# Mutating a minibinder against a response regulator domain

Target, a response regulatory domain-containing protein from Pseudomonadota: MPLSTILVEDSKTIRENLIPALAELADAEVVATAETAGEAAVVLESLQDRWQLVVVDLFLREGSGLTVLRSCQRRLAHQRVVVLTNYPTEEMRRRSLELGADAIFDKSRELDQFFEWCNLS

Starting binder: MKEELIKIIEEAIDLMENDPIGKKYAKGLGKYLKKVLKKVKKTGKLSKNDRDKIAQKLMFFLVDNPEAEKKHGKKIGKWIKKLMKLAQ

The predicted pose of the binder on its target:
């Protein structure tokens, strides 16, 4: 079954490219999107344990993707949370892991590694 | 533009110095932002390293202070997105 995926990303262009790529390259079906940390919190509350993957951009037009990670800390063992963002500093990587992200990838340089990671079980 | 960069950095400094949560949490951030402001006033540019550090520090401020995120998350998010576009 496809990975039921929440995509937290505020760029329409990036969403339009990434949604089909997730389906094609990771067997991940985006069932919800959010463009702000607040919208992400609402989606997470609505779906509860019915998602398998959350893909988070740290740079959102309102709030922070780091706050989204905090909202995902209490989750089931099968639920995975991954950061996909531009220009992560080493401190952003460290803090993302501290907040419970399972992995972090640079959108501009590590996209292949991101899709490979999504396919791991 | 130099003027838009200066405005954003000045507004961020004001937030850190005058908002009760900013004052409590972020004395070092205000000091760092003042250093960056001097560089931008002198050079007209925001380096990618300073851009990334400002964005990082603002994101940490929000995630560590939920009440500040509720009050200022939209404004700070817009600052970060604008800085990402303006830094060269």
């Amino acid at each position: 079954m496809p990975l039921s995926t929440i995509l937290v990303e505020d760029s329409k262009t990036i969403r339009e490219n990434l949604i089909p790529a997730l389906a094609e390259l990771a067997d991940a079906e985006v069932v919800a999107t959010a463009e702000t940390a607040g919208e992400a919190a609402v989606v997470l509350e609505s779906l509860q344990d019915r998602w398998q993957l959350v893909v988070v951009d740290l740079f959102l037009r309102e709030g922070s993707g780091l706050t989204v990670l905090r909202s995902c800390q209490r989750r089931l063992a099968h639920q995975r949370v991954v950061v996909l963002t531009n220009y992560p500093t080493e401190e952003m990587r460290r803090r993302s892991l501290e907040l419970g992200a399972d992995a972090i990838f640079d959108k501009s340089r590590e996209l292949d590694q991101f899709f490979e990671w999504c396919n791991l079980s | 533009m130099k003027e838009e960069l200066i405005k954003i950095i000045e507004e961020a400094i004001d937030l850190m110095e005058n908002d009760p949560i900013g004052k409590k949490y972020a004395k070092g951030l205000g000091k760092y932002l003042k250093k960056v402001l001097k560089k931008v006033k002198k050079t007209g540019k925001l380096s990618k390293n300073d851009r990334d550090k400002i964005a990082q520090k603002l994101m940490f401020f929000l995630v560590d202070n939920p009440e500040a995120e509720k009050k200022h998350g939209k404004k700070i998010g817009k600052w970060i997105k604008k800085l990402m576009k303006l830094a060269q």

The site combines target loop residues (D10, L58 through S64, Y87 and T89) with helical ones, including L66, T67, R70, E91, M92 and R95. The 88-residue binder faces it with helices 3 and 4.

None of these binders was made or assayed, so every structure and binding effect is a computed prediction. All mutations are in the binder, and each mutant is compared with the parent sequence, the best design up to that point.

## 1. A55->I, F60->M, L62->A and E69->D

Binder A55 grazes target F59 and M92, F60 lies against target L66, E91 and R95, L62 touches target G63, and E69 hydrogen-bonds to target T67. What happens when all four change?

Prediction: The mutant is predicted to bind much more weakly. It has no reliable pose, so contacts cannot explain the loss.

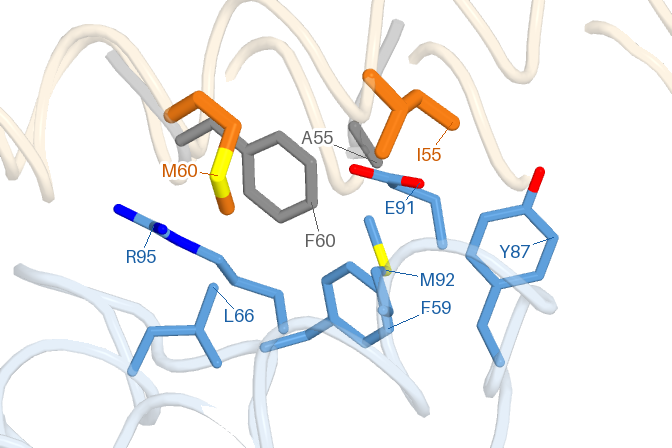
F60->M and A55->I, with old side chains gray, new ones orange, and target residues, including F59, L66 and M92, blue. Only one of the repeated predictions is pictured each time, with dashes for its possible hydrogen bonds; the text follows the consensus of the predictions, so the two can differ.

## 2. Q56->E and W79->H

Binder Q56, on helix 3, hydrogen-bonds to target T89 and touches target E91 and M92, while W79, on helix 4, has no lasting contact. What do these replacements do?

Prediction: The predicted effect is positive, and this becomes the parent sequence. E56 keeps those contacts, and both it and binder D52 now rest against target T89. Binder M59 trades target M92 for L66. A carboxylate may accept the threonine's hydrogen bond better, though W79->H could also contribute.

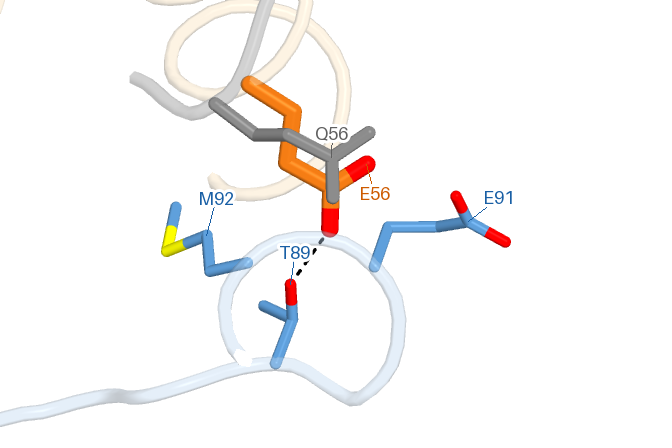
Q56->E beside target T89, E91 and M92.

## 3. G77->A

Binder G77, on helix 4, only brushes target L60, R61 and G63. Does adding a methyl group matter?

Prediction: This mutant is predicted to bind more tightly and is carried forward. A77 meets target E62, and binder L62 gains contact with target G63. Alanine probably fills a small gap and may steady the helix.

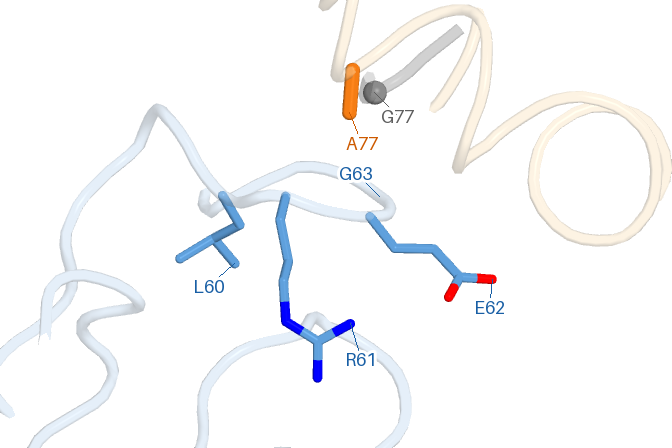
G77->A beside target L60, R61, E62 and G63.

## 4. A26->G, L29->V, A55->L and M59->N

Binder A26 and L29, on helix 2, make no stable target contact. On helix 3, A55 grazes target M92, and M59 sits against target L58, F59, L66 and M92. How does this set fare?

Prediction: The predicted effect is positive, so all four enter the parent sequence. L55 reaches target F59 and Y87, while N59 hydrogen-bonds to target S64 and the L58 backbone. Binder R51 also gains target Y87, and binder F60 gains target M92. Leucine plausibly covers the aromatic rings while asparagine satisfies the loop's polar groups, but neither effect is isolated.

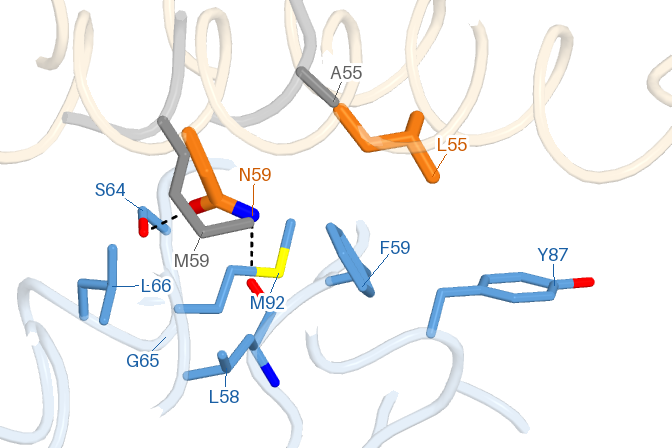
M59->N and A55->L with target L58, F59, S64 and Y87.

## 5. I8->V and V63->A

Binder I8, on helix 1, has no persistent contact. V63, on helix 3, touches target L66 and T67, and its backbone hydrogen-bonds to target R70. What follows from trimming both?

Prediction: The pair is predicted to bind more tightly and is kept. A63 retains target L66 and the backbone bond, but a few contacts lapse, including that of binder A77 with target E62. The contacts do not explain the gain.

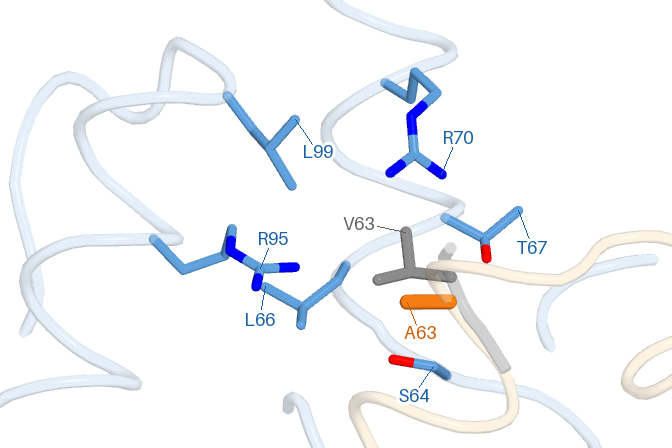
V63->A near target L66, T67 and R70.

## 6. E56->K and N59->Q

Binder E56 hydrogen-bonds to target T89, and N59 to target L58 and S64. What if one charge reverses and the amide lengthens?

Prediction: The predicted effect is strongly negative. K56 forms a salt bridge with target E91 but loses target T89 and M92, while Q59 keeps both hydrogen bonds. The bridge may not repay those losses, or glutamine may fit less well.

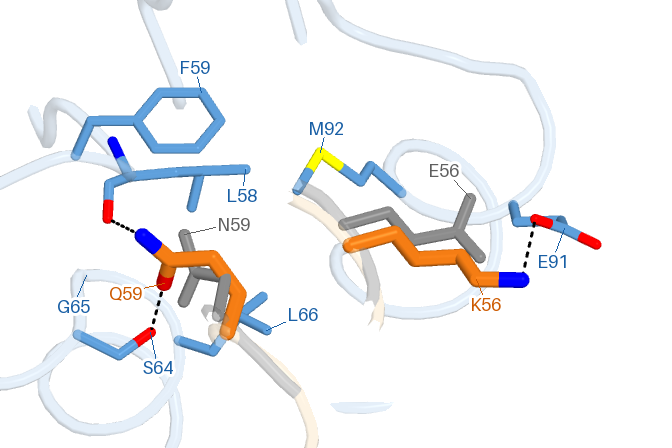
N59->Q and E56->K with target L58, S64 and E91.

## 7. L55->F

Binder L55 nestles against target F59 and Y87. How does another aromatic ring do here?

Prediction: With this mutation alone, the design is predicted to bind far more weakly. No dependable pose emerges. The rigid ring is probably too bulky for the space leucine occupies.

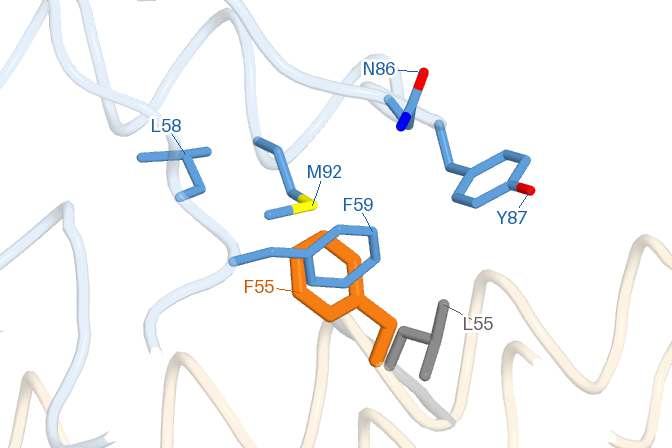
L55->F near target F59, Y87 and M92.

## 8. N59->M and F60->E

Binder N59 bonds to target L58 and S64, and F60 contacts target L66, E91, M92 and R95. What comes of restoring methionine and replacing the ring with an acid?

Prediction: A large negative effect is predicted. M59 packs without the hydrogen bonds. E60 pairs with target R95 but sits near the like charge of target E91, and binder R51 and L55 lose target Y87. Repulsion and the missing ring may both be costly.

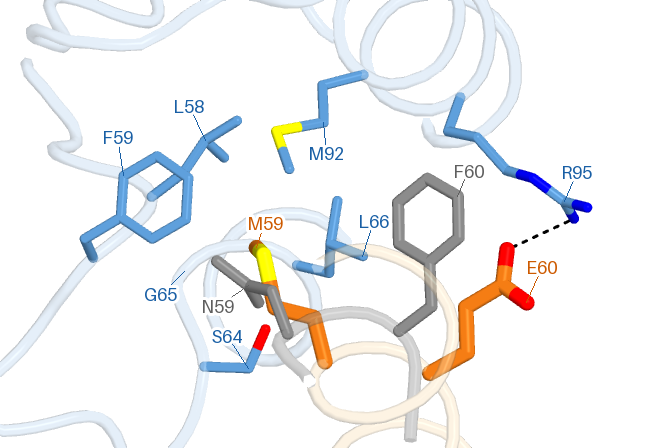
N59->M and F60->E with target L58, L66, M92 and R95.

## 9. L55->I, F60->Q, A63->L and I80->D

Binder L55 and I80 both touch target F59, F60 spans target L66, E91, M92 and R95, and A63 meets target L66. What do these four mutations do together?

Prediction: The mutant is predicted to bind much more weakly. Q60 hydrogen-bonds to target R95 but loses the ring's packing, and hydrogen bonds to target T89 and L58 disappear. I55 and D80 keep their partners, and L63 adds some, including target L99. Those additions seemingly cannot offset polar groups at hydrophobic positions.

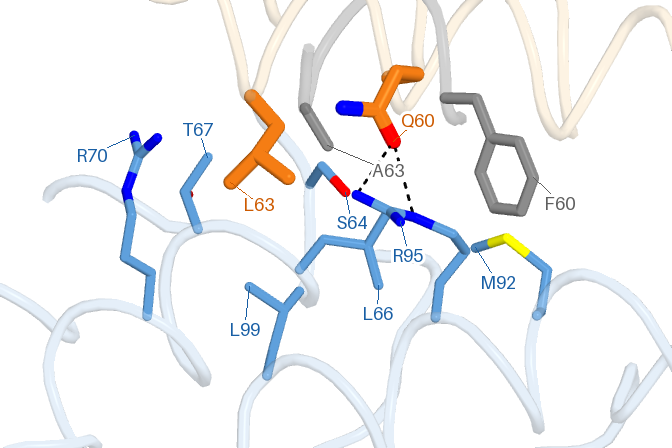
A63->L and F60->Q with target L66, R70, R95 and L99.

## 10. R51->A, E56->D, F60->Y and L62->V

On binder helix 3, R51 touches target Y87, E56 bonds to target T89, F60 lies between target L66 and R95, and L62 meets target G63. How do mostly conservative replacements fare?

Prediction: The predicted effect is sharply negative. D56, Y60 and V62 keep their contacts, and Y60 adds a hydrogen bond to target E91. However, A51 hardly reaches target Y87, binder L55 and N59 lose target F59, and the bond to target L58 breaks. The helix may have shifted away from that loop.

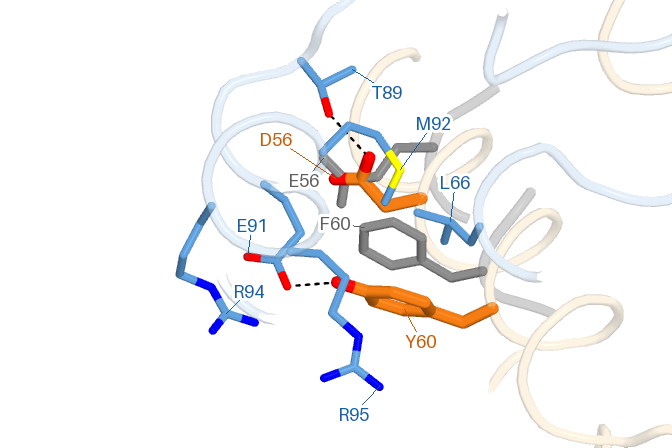
F60->Y and E56->D with target T89, E91, M92 and R95.

## 11. G73->Y

Binder G73, on helix 4, shares a backbone-to-backbone hydrogen bond with target G63. What does a large side chain do there?

Prediction: This design is predicted to bind far more weakly. Y73 makes no lasting contact, binder L62 loses target G63, and binder E69 no longer packs against target T67. Glycine likely permits a close approach that tyrosine blocks.

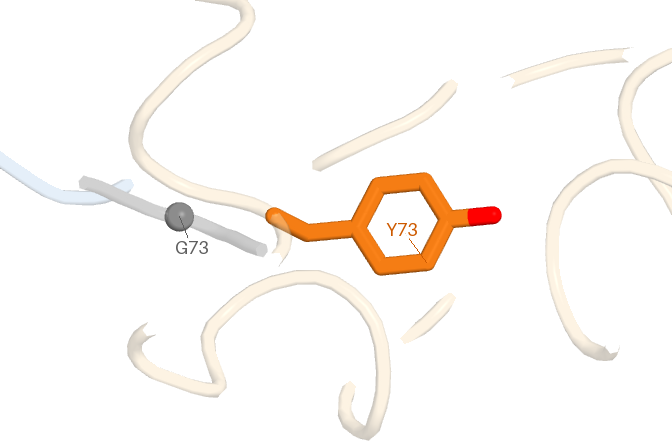
G73->Y, with the old binder superimposed on the new pose.

## 12. D52->E, A63->K, D64->S and K74->G

Binder D52 skims target Y87 and T89, A63 touches target L66, D64 forms a salt bridge with target R95, and K74 leans on target E62. What is the combined effect?

Prediction: The predicted effect is strongly negative, and the binder cannot be placed with confidence. Crowding at position 63 and removal of the bridging acid are possible causes.

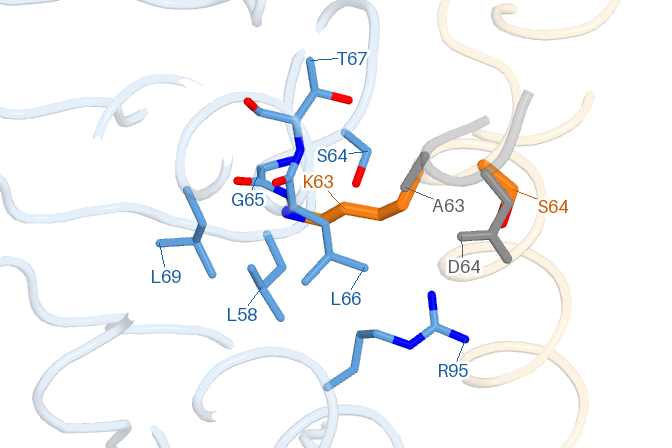
A63->K and D64->S, overlaid on the parent's pose, near target L66, T67 and R95.

## 13. R51->V and A77->K

Binder R51 rests on target Y87, and A77 lightly touches target L60, R61 and E62. What if the first shrinks and the second grows?

Prediction: The result is predicted to bind much more weakly, with no trustworthy pose. Lysine may be too long to fit beside the loop, though losing the arginine could also matter.

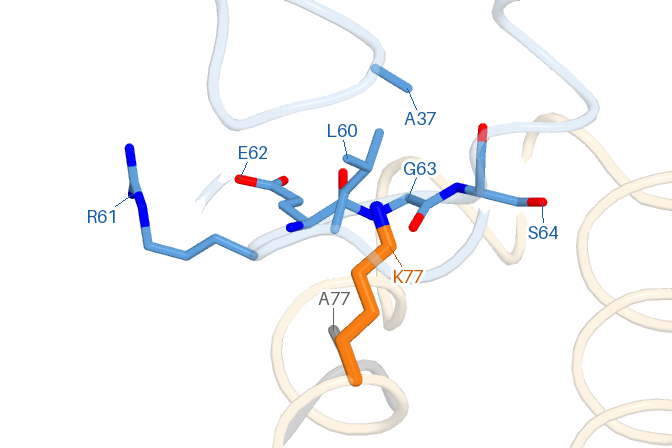
A77->K, overlaid on the parent's pose, near target L60, R61 and E62.

## 14. I80->M

Binder I80, on helix 4, lies against target F59. Does an unbranched side chain make a difference?

Prediction: Predicted binding is about the same, and the parent sequence keeps I80. M80 still touches target F59, and binder N59 picks up target M92. Either hydrophobic residue seems adequate.

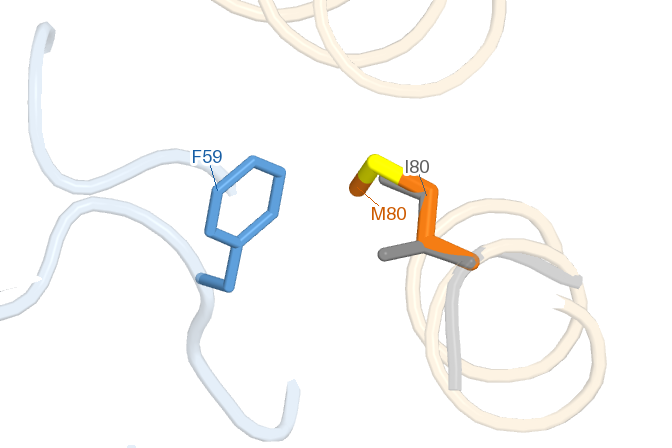
I80->M beside target F59.

## 15. A63->R, E69->L, A77->M and K81->A

Binder A63 touches target L66, and A77 grazes target L60 through E62. Binder E69 hydrogen-bonds to target S64 and T67, while K81 bonds to target D10 and the F59 backbone. How does replacing them all turn out?

Prediction: A large negative effect is predicted, without a reliable pose. The mutant removes polar links and enlarges two small residues, and either could be responsible.

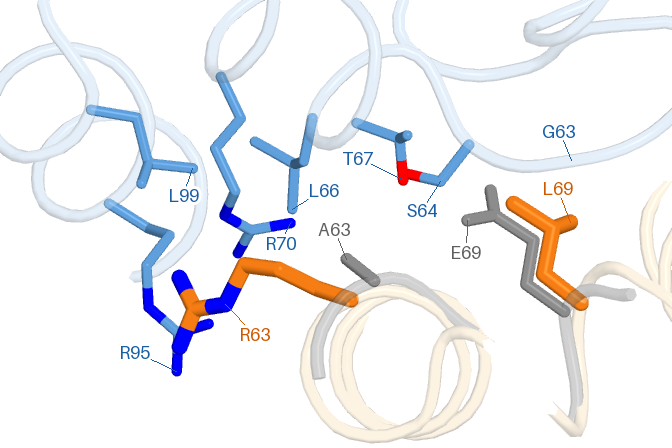
A63->R and E69->L, overlaid on the parent's pose, near target S64, T67 and R70.

## 16. N59->H, F60->L, D64->S and M84->I

Binder N59 bonds to target L58 and S64, F60 and D64 both engage target R95, and M84 touches target F59 and Y87. What do these substitutions bring?

Prediction: The mutant is predicted to bind far more weakly. Its placement is uncertain, so no contact can be singled out as the cause.

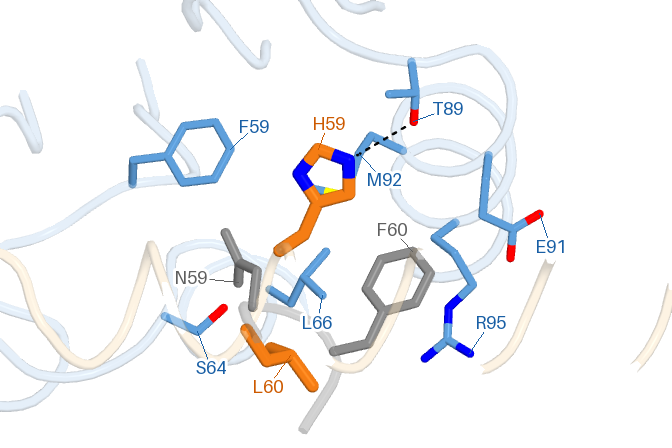
N59->H and F60->L with target F59, S64, L66 and R95.

## 17. F60->Y and E69->D

Binder F60 sits among target L66, E91, M92 and R95, and E69 reaches target G63, S64 and T67. What happens with an added hydroxyl and a shorter acid?

Prediction: The predicted effect is strongly negative, and no convincing pose is found. Aspartate may fall short of its hydrogen-bond partners, or the hydroxyl may displace the ring.

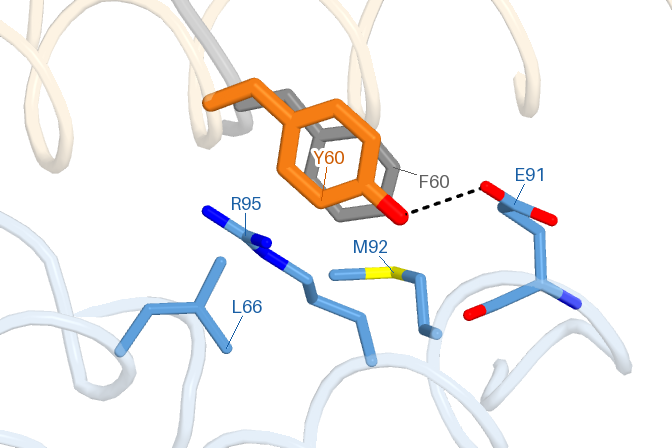
F60->Y with target L66, E91, M92 and R95.

## What does this target want from a binder?

The best design is mutant 5, which carries I8->V, A26->G, L29->V, A55->L, Q56->E, M59->N, V63->A, G77->A and W79->H. It is predicted to bind much more tightly than the starting binder, through a confidently modelled interface.

Final binder: MKEELIKVIEEAIDLMENDPIGKKYGKGVGKYLKKVLKKVKKTGKLSKNDRDKILEKLNFFLADNPEAEKKHGKKIAKHIKKLMKLAQ

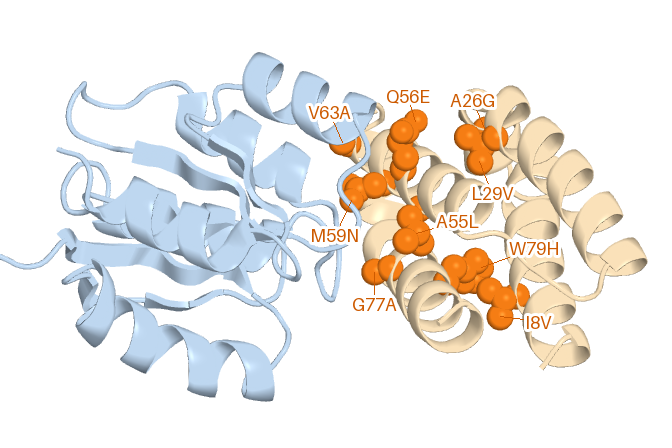
The final complex, with the target pale blue, the binder pale orange, and side chains that differ from the start as orange spheres.

On binder helix 3, the predictions favor leucine at 55 against target F59 and Y87, and phenylalanine at 60 against target L66, E91, M92 and R95. Around these they favor well-placed polar groups: glutamate at 56 for target T89, asparagine at 59 for target L58 and S64, and aspartate at 64 for target R95. Binder R51 and L62 add packing, and alanine suits position 63.

On helix 4, they favor glycine at 73 and alanine at 77 beside the target loop, glutamate at 69 for target S64 and T67, and lysine at 81 for target D10. Isoleucine or methionine at 80, with methionine at 84, covers target F59.

The predictions argue most clearly against phenylalanine at 55 and tyrosine at 73, each tried alone. They also disfavor replacing binder F60 or E69 and putting long side chains at 63 or 77, although that evidence comes only from combined mutations. A new salt bridge or hydrogen bond is not enough to improve predicted binding in the mutants that give up the packing of binder F60 or the bonds to target L58 or T89.